A surface that mixes exposed hydrophobic side chains, charges of both signs and free backbone groups poses an awkward problem: a binder must cover the greasy parts without stranding polar atoms away from water. Here that surface belongs to YcgF, a blue light- and temperature-regulated antirepressor from Vibrio, and the binder is a nanobody. Nothing here is measured: the complexes are modelled, and each effect on binding is computed from the modelled interface.

The target, possibly a single domain of the protein: MIRLLYYSKVSREMTMMDLKGILDVARKNNHQRGITGMLCFDNEYFLQILEGEPTTVSELFLIIGNDERHHDVTIMSVQSVEKRAFGEWNIGYAGSSEALQTQLAALMIDTFDPTVLNNKQAAALLYELSKTQTSL

The starting nanobody and first running best: QVQLVESGGGLVQAGGSLRLSCAASGSISSNAFWGWYRQAPGKQRELVAAINGNGRADYADSVKGRFTLSRDNAKNTVYLQMNSLKPEDTAVYYCNVDDLNEYWGQGTQVTVSS

Backbone model:
Amino acid sequence: MIRLLYYSKVSREMTMMDLKGILDVARKNNHQRGITGMLCFDNEYFLQILEGEPTTVSELFLIIGNDERHHDVTIMSVQSVEKRAFGEWNIGYAGSSEALQTQLAALMIDTFDPTVLNNKQAAALLYELSKTQTSL
Amino acid sequence: QVQLVESGGGLVQAGGSLRLSCAASGSISSNAFWGWYRQAPGKQRELVAAINGNGRADYADSVKGRFTLSRDNAKNTVYLQMNSLKPEDTAVYYCNVDDLNEYWGQGTQVTVSS
Repeated sequence: MIRLLYYSKVSREMTMMDLKGILDVARKNNHQRGITGMLCFDNEYFLQILEGEPTTVSELFLIIGNDERHHDVTIMSVQSVEKRAFGEWNIGYAGSSEALQTQLAALMIDTFDPTVLNNKQAAALLYELSKTQTSL
Repeated sequence: QVQLVESGGGLVQAGGSLRLSCAASGSISSNAFWGWYRQAPGKQRELVAAINGNGRADYADSVKGRFTLSRDNAKNTVYLQMNSLKPEDTAVYYCNVDDLNEYWGQGTQVTVSS
């Protein structure tokens, strides 16, 4: 099983309908493909971890890479893993959420900008956000 | 655990107005991303309006200019003001919120008679 971490830039100003539509499609695809992970995004960036079977994650990443709604899709890390860190599908619009701001402050970062995060910081951010979602 | 409760649905004549409310029973971030969906009999659920944490709202073309989505963060509630209602607006309306998790309400029926 692999864990893939990537970020991308939102291509241009999108309506709230466009953003909600992206979430709906991502949820459907990840559920149908046995993908777990965490997506964090705002109006400028996507940051995501995908966990699953190597072929499945690779096929999904190619689909993601061809989506015109974002660009500059950049792999930050790919790891072979024996166990999922994300037990279920965890995804949502968390750009300026209070939980996100708390985790950014813990990393001593003012704004959500994946381009200034190293791989360990980005993975830790997503992991901590996923734990907040599973609380109660 | 978050529960969403919709209210304000009902029967109204064409040209009338209704105001739907959706209140969260648990903690929701002030930056949560809310949406209203609707599902008419025999059709797929469709997104009608969405609002982000900054209060920017956007609408489907079929309701633009007639529906207004707003939020009250202090009450963890969003409101869908529906004006100039048409029989085509008849559907079950569902509230949805994205806050690191996705939550759905159980729906409220809106019926617009001609």

Numbering is sequential along each chain and follows no antibody scheme. All mutations are in the nanobody.

## Tyr59 to Leu, Leu100 to Ile

Mutating Tyr59 to Leu in CDR2 and Leu100 to Ile in CDR3 is predicted to leave binding about the same. Either residue at 59 only grazes target Met17. Leu100 lies against target Ala94, Leu129, Thr132 and Gln133, whereas Ile meets Trp89 and Gln133 and loses a backbone hydrogen bond to the latter. A new bond from the binder's Asp99 backbone to target Arg27 may compensate. The starting design stays.

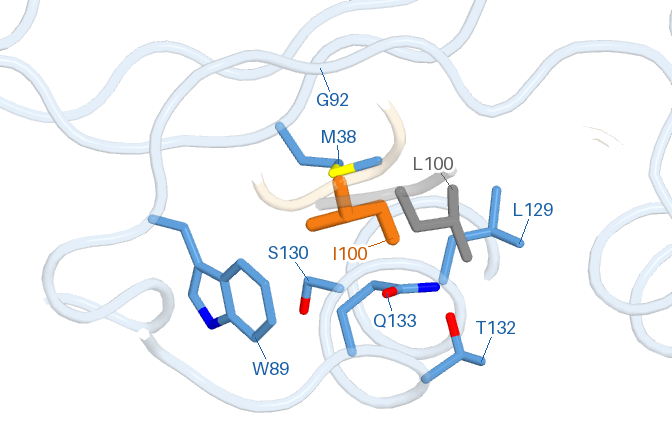
Leu100 to Ile, with the old side chain gray, the new one orange, and target residues including Trp89 and Gln133 blue. In every panel, a dashed line is a polar contact in that particular model; only those that persist from model to model count as bonds in the text.

## Tyr59 to Asp, Asn96 to Lys

Tyr59 to Asp, paired with Asn96 to Lys in CDR3, makes no clear difference to predicted binding. Position 59 remains peripheral. Asn96 hydrogen-bonds to target Lys20; Lys instead forms a salt bridge with target Asp24 but brings its positive charge close to Lys20. Attraction and repulsion plausibly cancel, and neither mutation is kept.

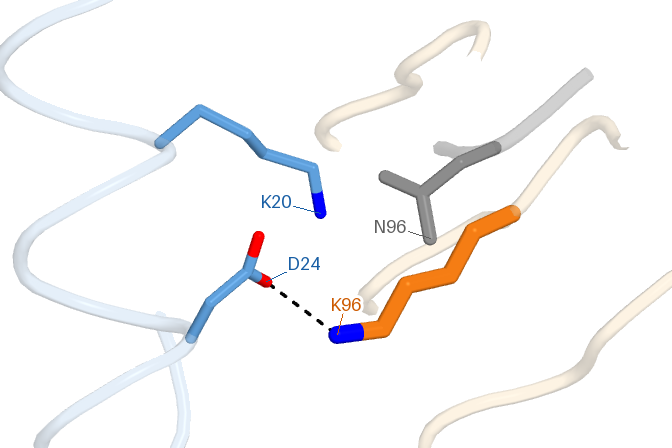
Asn96 to Lys beside target Lys20 and Asp24.

## Phe33 to Trp, Arg56 to Ile

The mutant with Phe33 to Trp in CDR1 and Arg56 to Ile in CDR2 is predicted to impair binding and is dropped. Phe33 nestles among target Met16, Leu19, Lys20, Leu23 and Tyr93, while Arg56 rests on Met16. The mutant cannot be placed reliably on the target. Trp may be too large for this hollow, but the Arg56 mutation could also be responsible.

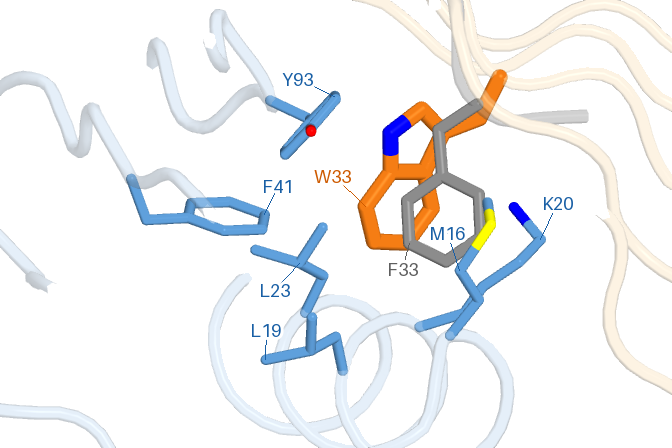
Phe33 to Trp among target Met16, Leu19, Lys20, Leu23 and Tyr93.

## Asn52 to Tyr

On its own, Asn52 to Tyr in CDR2 is predicted to impair binding. Asn52 is one of several CDR2 residues gathered around target Met16. A large ring may not fit in that cluster, though the mutant's model is too uncertain to show its contacts. Asn stays.

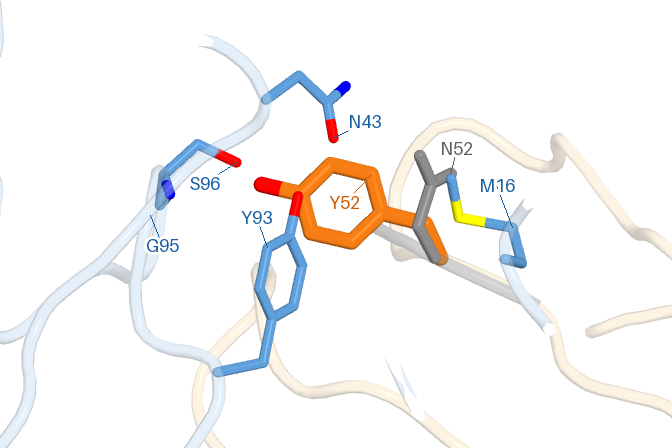
Asn52 to Tyr, overlaid on the earlier pose, near target Met16, Tyr93 and Ser96.

## Phe33 to Arg, Asp58 to His

Changing Phe33 to Arg along with Asp58 to His in CDR2 is predicted to impair binding, so both are discarded. No trustworthy complex emerges. Arg would bring a charge into a largely hydrophobic hollow, and His replaces a residue that touches target Thr15 and Met16 and hydrogen-bonds to the Met16 backbone. Either change could be costly.

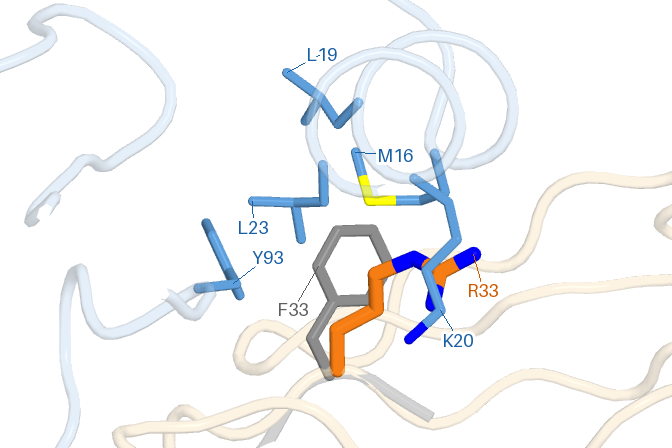
Phe33 to Arg, overlaid on the earlier pose, with target Met16, Leu19, Lys20 and Tyr93.

## Leu100 to Thr

With Leu100 to Thr, predicted binding is essentially unchanged. The small, polar Thr gives up the leucine's contacts and merely brushes target Arg27. That so much can go at so little cost suggests that Leu100 contributes little in this design. The running best stands.

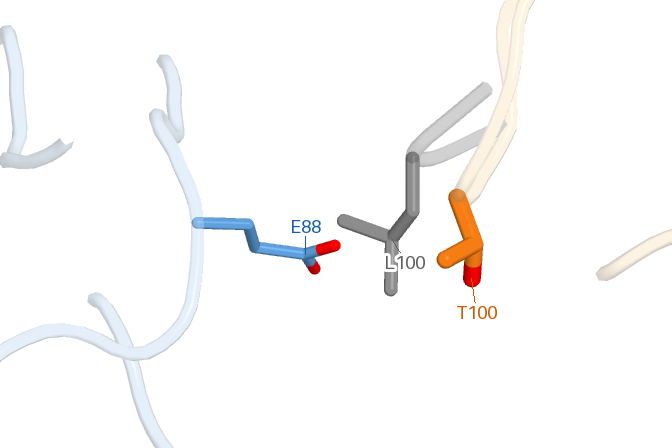
Leu100 to Thr near target Glu88, with the old binder overlaid on the new pose.

## Asp98 to Ser, Leu100 to Phe

Two CDR3 mutations, Asp98 to Ser and Leu100 to Phe, together leave predicted binding level. Asp98 forms salt bridges with target Lys20 and Arg27, which Ser reduces to hydrogen bonds. Phe settles against target Trp89, Gly92, Ser130 and Gln133. A loss at one position may mask a gain at the other, or both may be neutral. Neither is adopted.

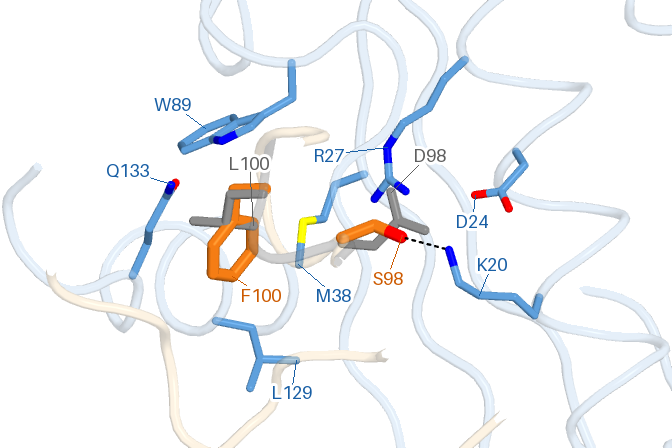
Asp98 to Ser and Leu100 to Phe with target Lys20, Arg27, Trp89 and Gln133, the old binder overlaid on the new pose.

## Phe33 to Leu, Tyr59 to Arg

Combining Phe33 to Leu with Tyr59 to Arg is predicted to improve binding, and this mutant becomes the running best. Leu loses contact with target Leu23 but keeps Met16, Leu19, Lys20 and Tyr93, and its backbone still bonds to Lys20. Arg59 hardly reaches Met17, while binder Arg56 gains a hydrogen bond to the target Met14 backbone. A smaller hydrophobic side chain may seat more comfortably, but the two mutations' effects cannot be separated.

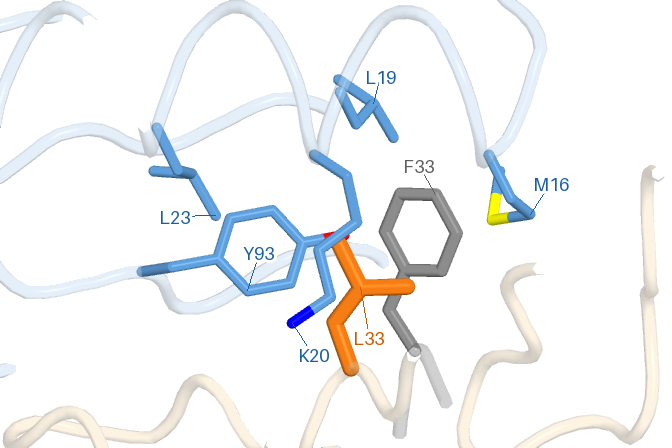
Phe33 to Leu among target Met16, Leu19, Lys20, Leu23 and Tyr93.

## Gly35 to Gln

Gly35 to Gln, in CDR1, is predicted to impair binding severely. Gly35 sits just within reach of target Lys20, which binder Asn96 and Asp98 hold. The mutant has no dependable pose, but a reasonable inference is that glycine leaves room for the lysine and Gln takes that room away. Gly is retained.

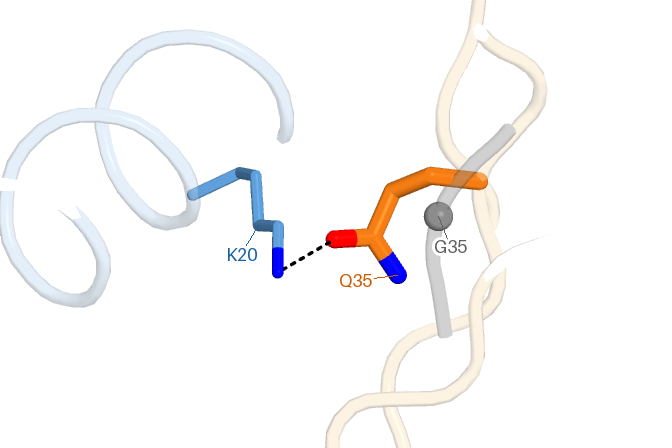
Gly35 to Gln beside target Lys20.

## Asp99 to Ala

In CDR3, Asp99 to Ala is predicted to improve binding greatly and is carried forward. Asp only skims target Gly92, Tyr93 and Gln133, whereas Ala makes a backbone-to-backbone hydrogen bond with Tyr93. Similar bonds appear from binder Asn31 to target Gly95 and from binder Gly53 to target Ser96, although the Arg56 bond to Met14 is lost. Burying an unpaired carboxylate is expensive, so removing it probably lets the loops close onto the target's strand.

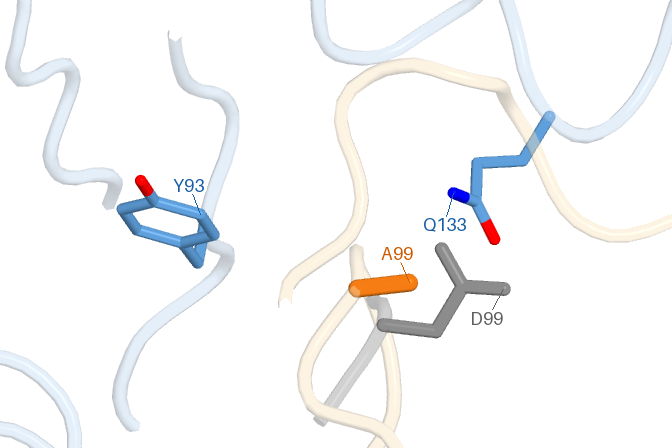
Asp99 to Ala with target Tyr93 and Gln133.

## Leu100 to Phe

Now tried alone, Leu100 to Phe is predicted to impair binding. In the running best, Leu100 contacts target Met38, Trp89, Ser130 and Gln133. Phe keeps these, adds Gly92 and Leu129, and hydrogen-bonds through its backbone to Trp89 and Gln133. These richer contacts do not explain the outcome, and the mutant is set aside.

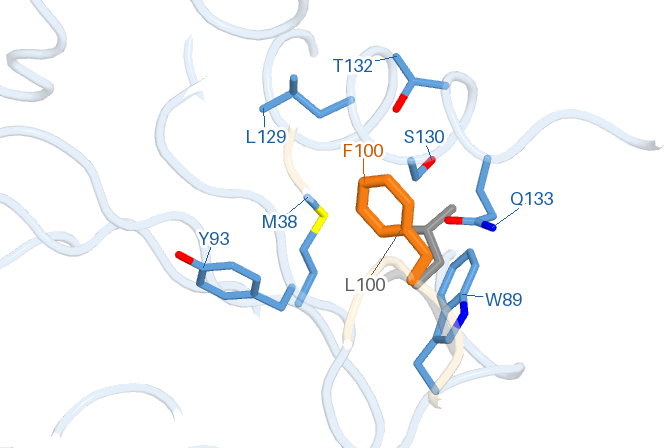
Leu100 to Phe among target Met38, Trp89, Leu129, Ser130 and Gln133.

## Arg59 to Tyr, Leu100 to Asn

Reverting Arg59 to Tyr while mutating Leu100 to Asn is predicted to improve binding, and both enter the running best. Position 59 still scarcely meets the target. Asn100 loses target Met38 but stays against Trp89, Ser130 and Gln133. Its backbone bonds to Trp89 and Gln133, and its side chain to the Ser130 backbone. That side-chain bond, impossible for Leu or Phe, is an attractive explanation, although no mutant isolates it.

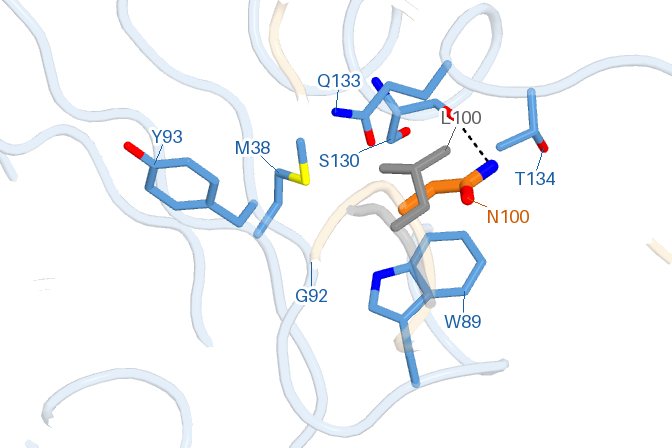
Leu100 to Asn with target Met38, Trp89, Ser130 and Gln133.

## Ser30 to Gly, Asn100 to Tyr

Together, Ser30 to Gly in CDR1 and Asn100 to Tyr are predicted to impair binding. Gly lacks the hydroxyl with which Ser30 bonds to the backbone of the target's own Ala99. Tyr contacts only target Ser130 and forfeits the asparagine's hydrogen bonds. Either loss could outweigh the contacts gained by binder Asn31 and Asn54, and the running best is unchanged.

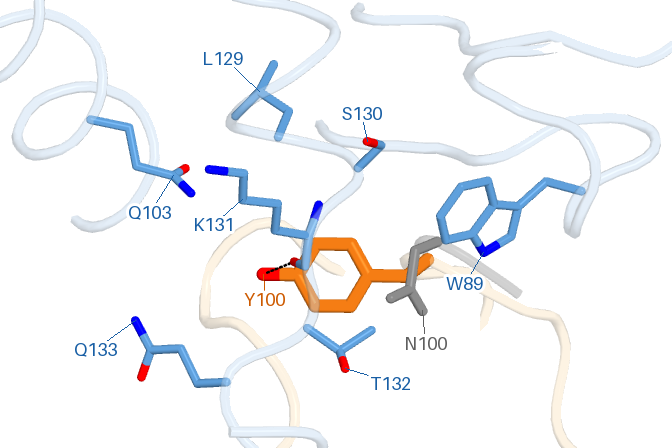
Asn100 to Tyr near target Trp89, Ser130 and Gln133.

## Leu33 to Tyr, Asp98 to Ser

Pairing Leu33 to Tyr with Asp98 to Ser is predicted to impair binding sharply, and neither is kept. The mutant's placement is uncertain. Tyr would push a hydroxyl into the hydrophobic hollow, while Ser removes the salt bridges to target Lys20 and Arg27. The earlier tolerance of Ser98 casts suspicion on Tyr33, but it comes from a different background.

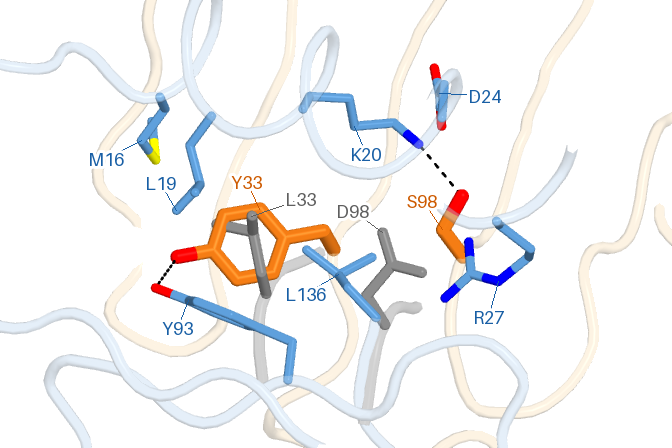
Leu33 to Tyr and Asp98 to Ser with target Met16, Lys20, Arg27 and Tyr93.

## Leu33 to Asn, Asn52 to Met

Leu33 to Asn with Asn52 to Met is predicted to impair binding by a wide margin and is rejected. Both original residues touch target Met16, and no credible pose shows what their replacements do. Asn is close to Leu in size but polar, so it probably suits the hollow poorly; the longer Met may also crowd Met16.

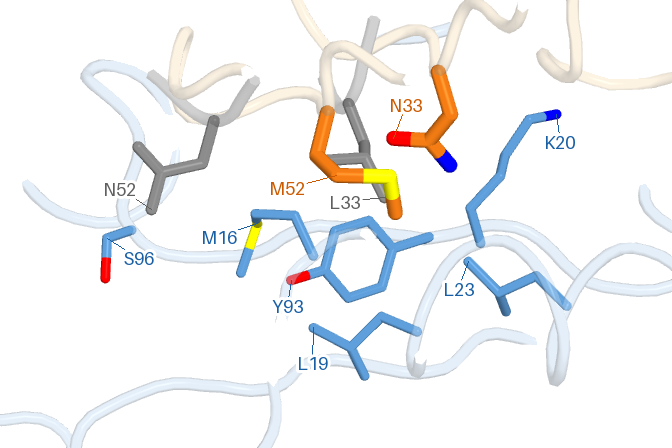
Leu33 to Asn and Asn52 to Met near target Met16, Leu19, Tyr93 and Ser96.

## What this target wants

The best design overall carries Phe33 to Leu, Asp99 to Ala and Leu100 to Asn. Its interface is modelled with confidence, and it is predicted to bind far better than the start.

Its sequence: QVQLVESGGGLVQAGGSLRLSCAASGSISSNALWGWYRQAPGKQRELVAAINGNGRADYADSVKGRFTLSRDNAKNTVYLQMNSLKPEDTAVYYCNVDANNEYWGQGTQVTVSS

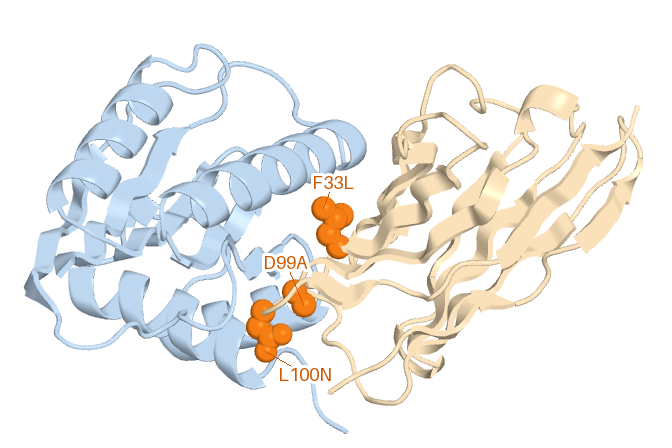
The final complex, with the target pale blue, the binder pale orange, and side chains that differ from the start as orange spheres.

The predictions favor a moderately sized hydrophobic residue such as Leu at binder position 33, facing target Met16, Leu19, Lys20 and Tyr93. Mutants with Trp, Tyr, Arg or Asn there all fare worse, though each has a second mutation. Nearby, Gly35 is preferred to Gln and Asn52 to Tyr, which argues against added bulk. The best model also keeps binder Asp98 between target Lys20 and Arg27, binder Asn96 bonded to Lys20, and binder Asp58 bonded to the Met16 backbone.

In CDR3, the clearest predicted gain comes from a small, uncharged Ala in place of Asp at 99, accompanied by backbone pairing with the target's strand. Position 100 appears permissive at first, but once Ala99 is present the predictions favor the design with a compact, hydrogen-bonding Asn over those with aromatic rings. Position 59 makes little contact with any residue tried. Overall, the models favor a snug hydrophobic fit and satisfied polar groups, and disfavor extra bulk and unpaired charge at the interface.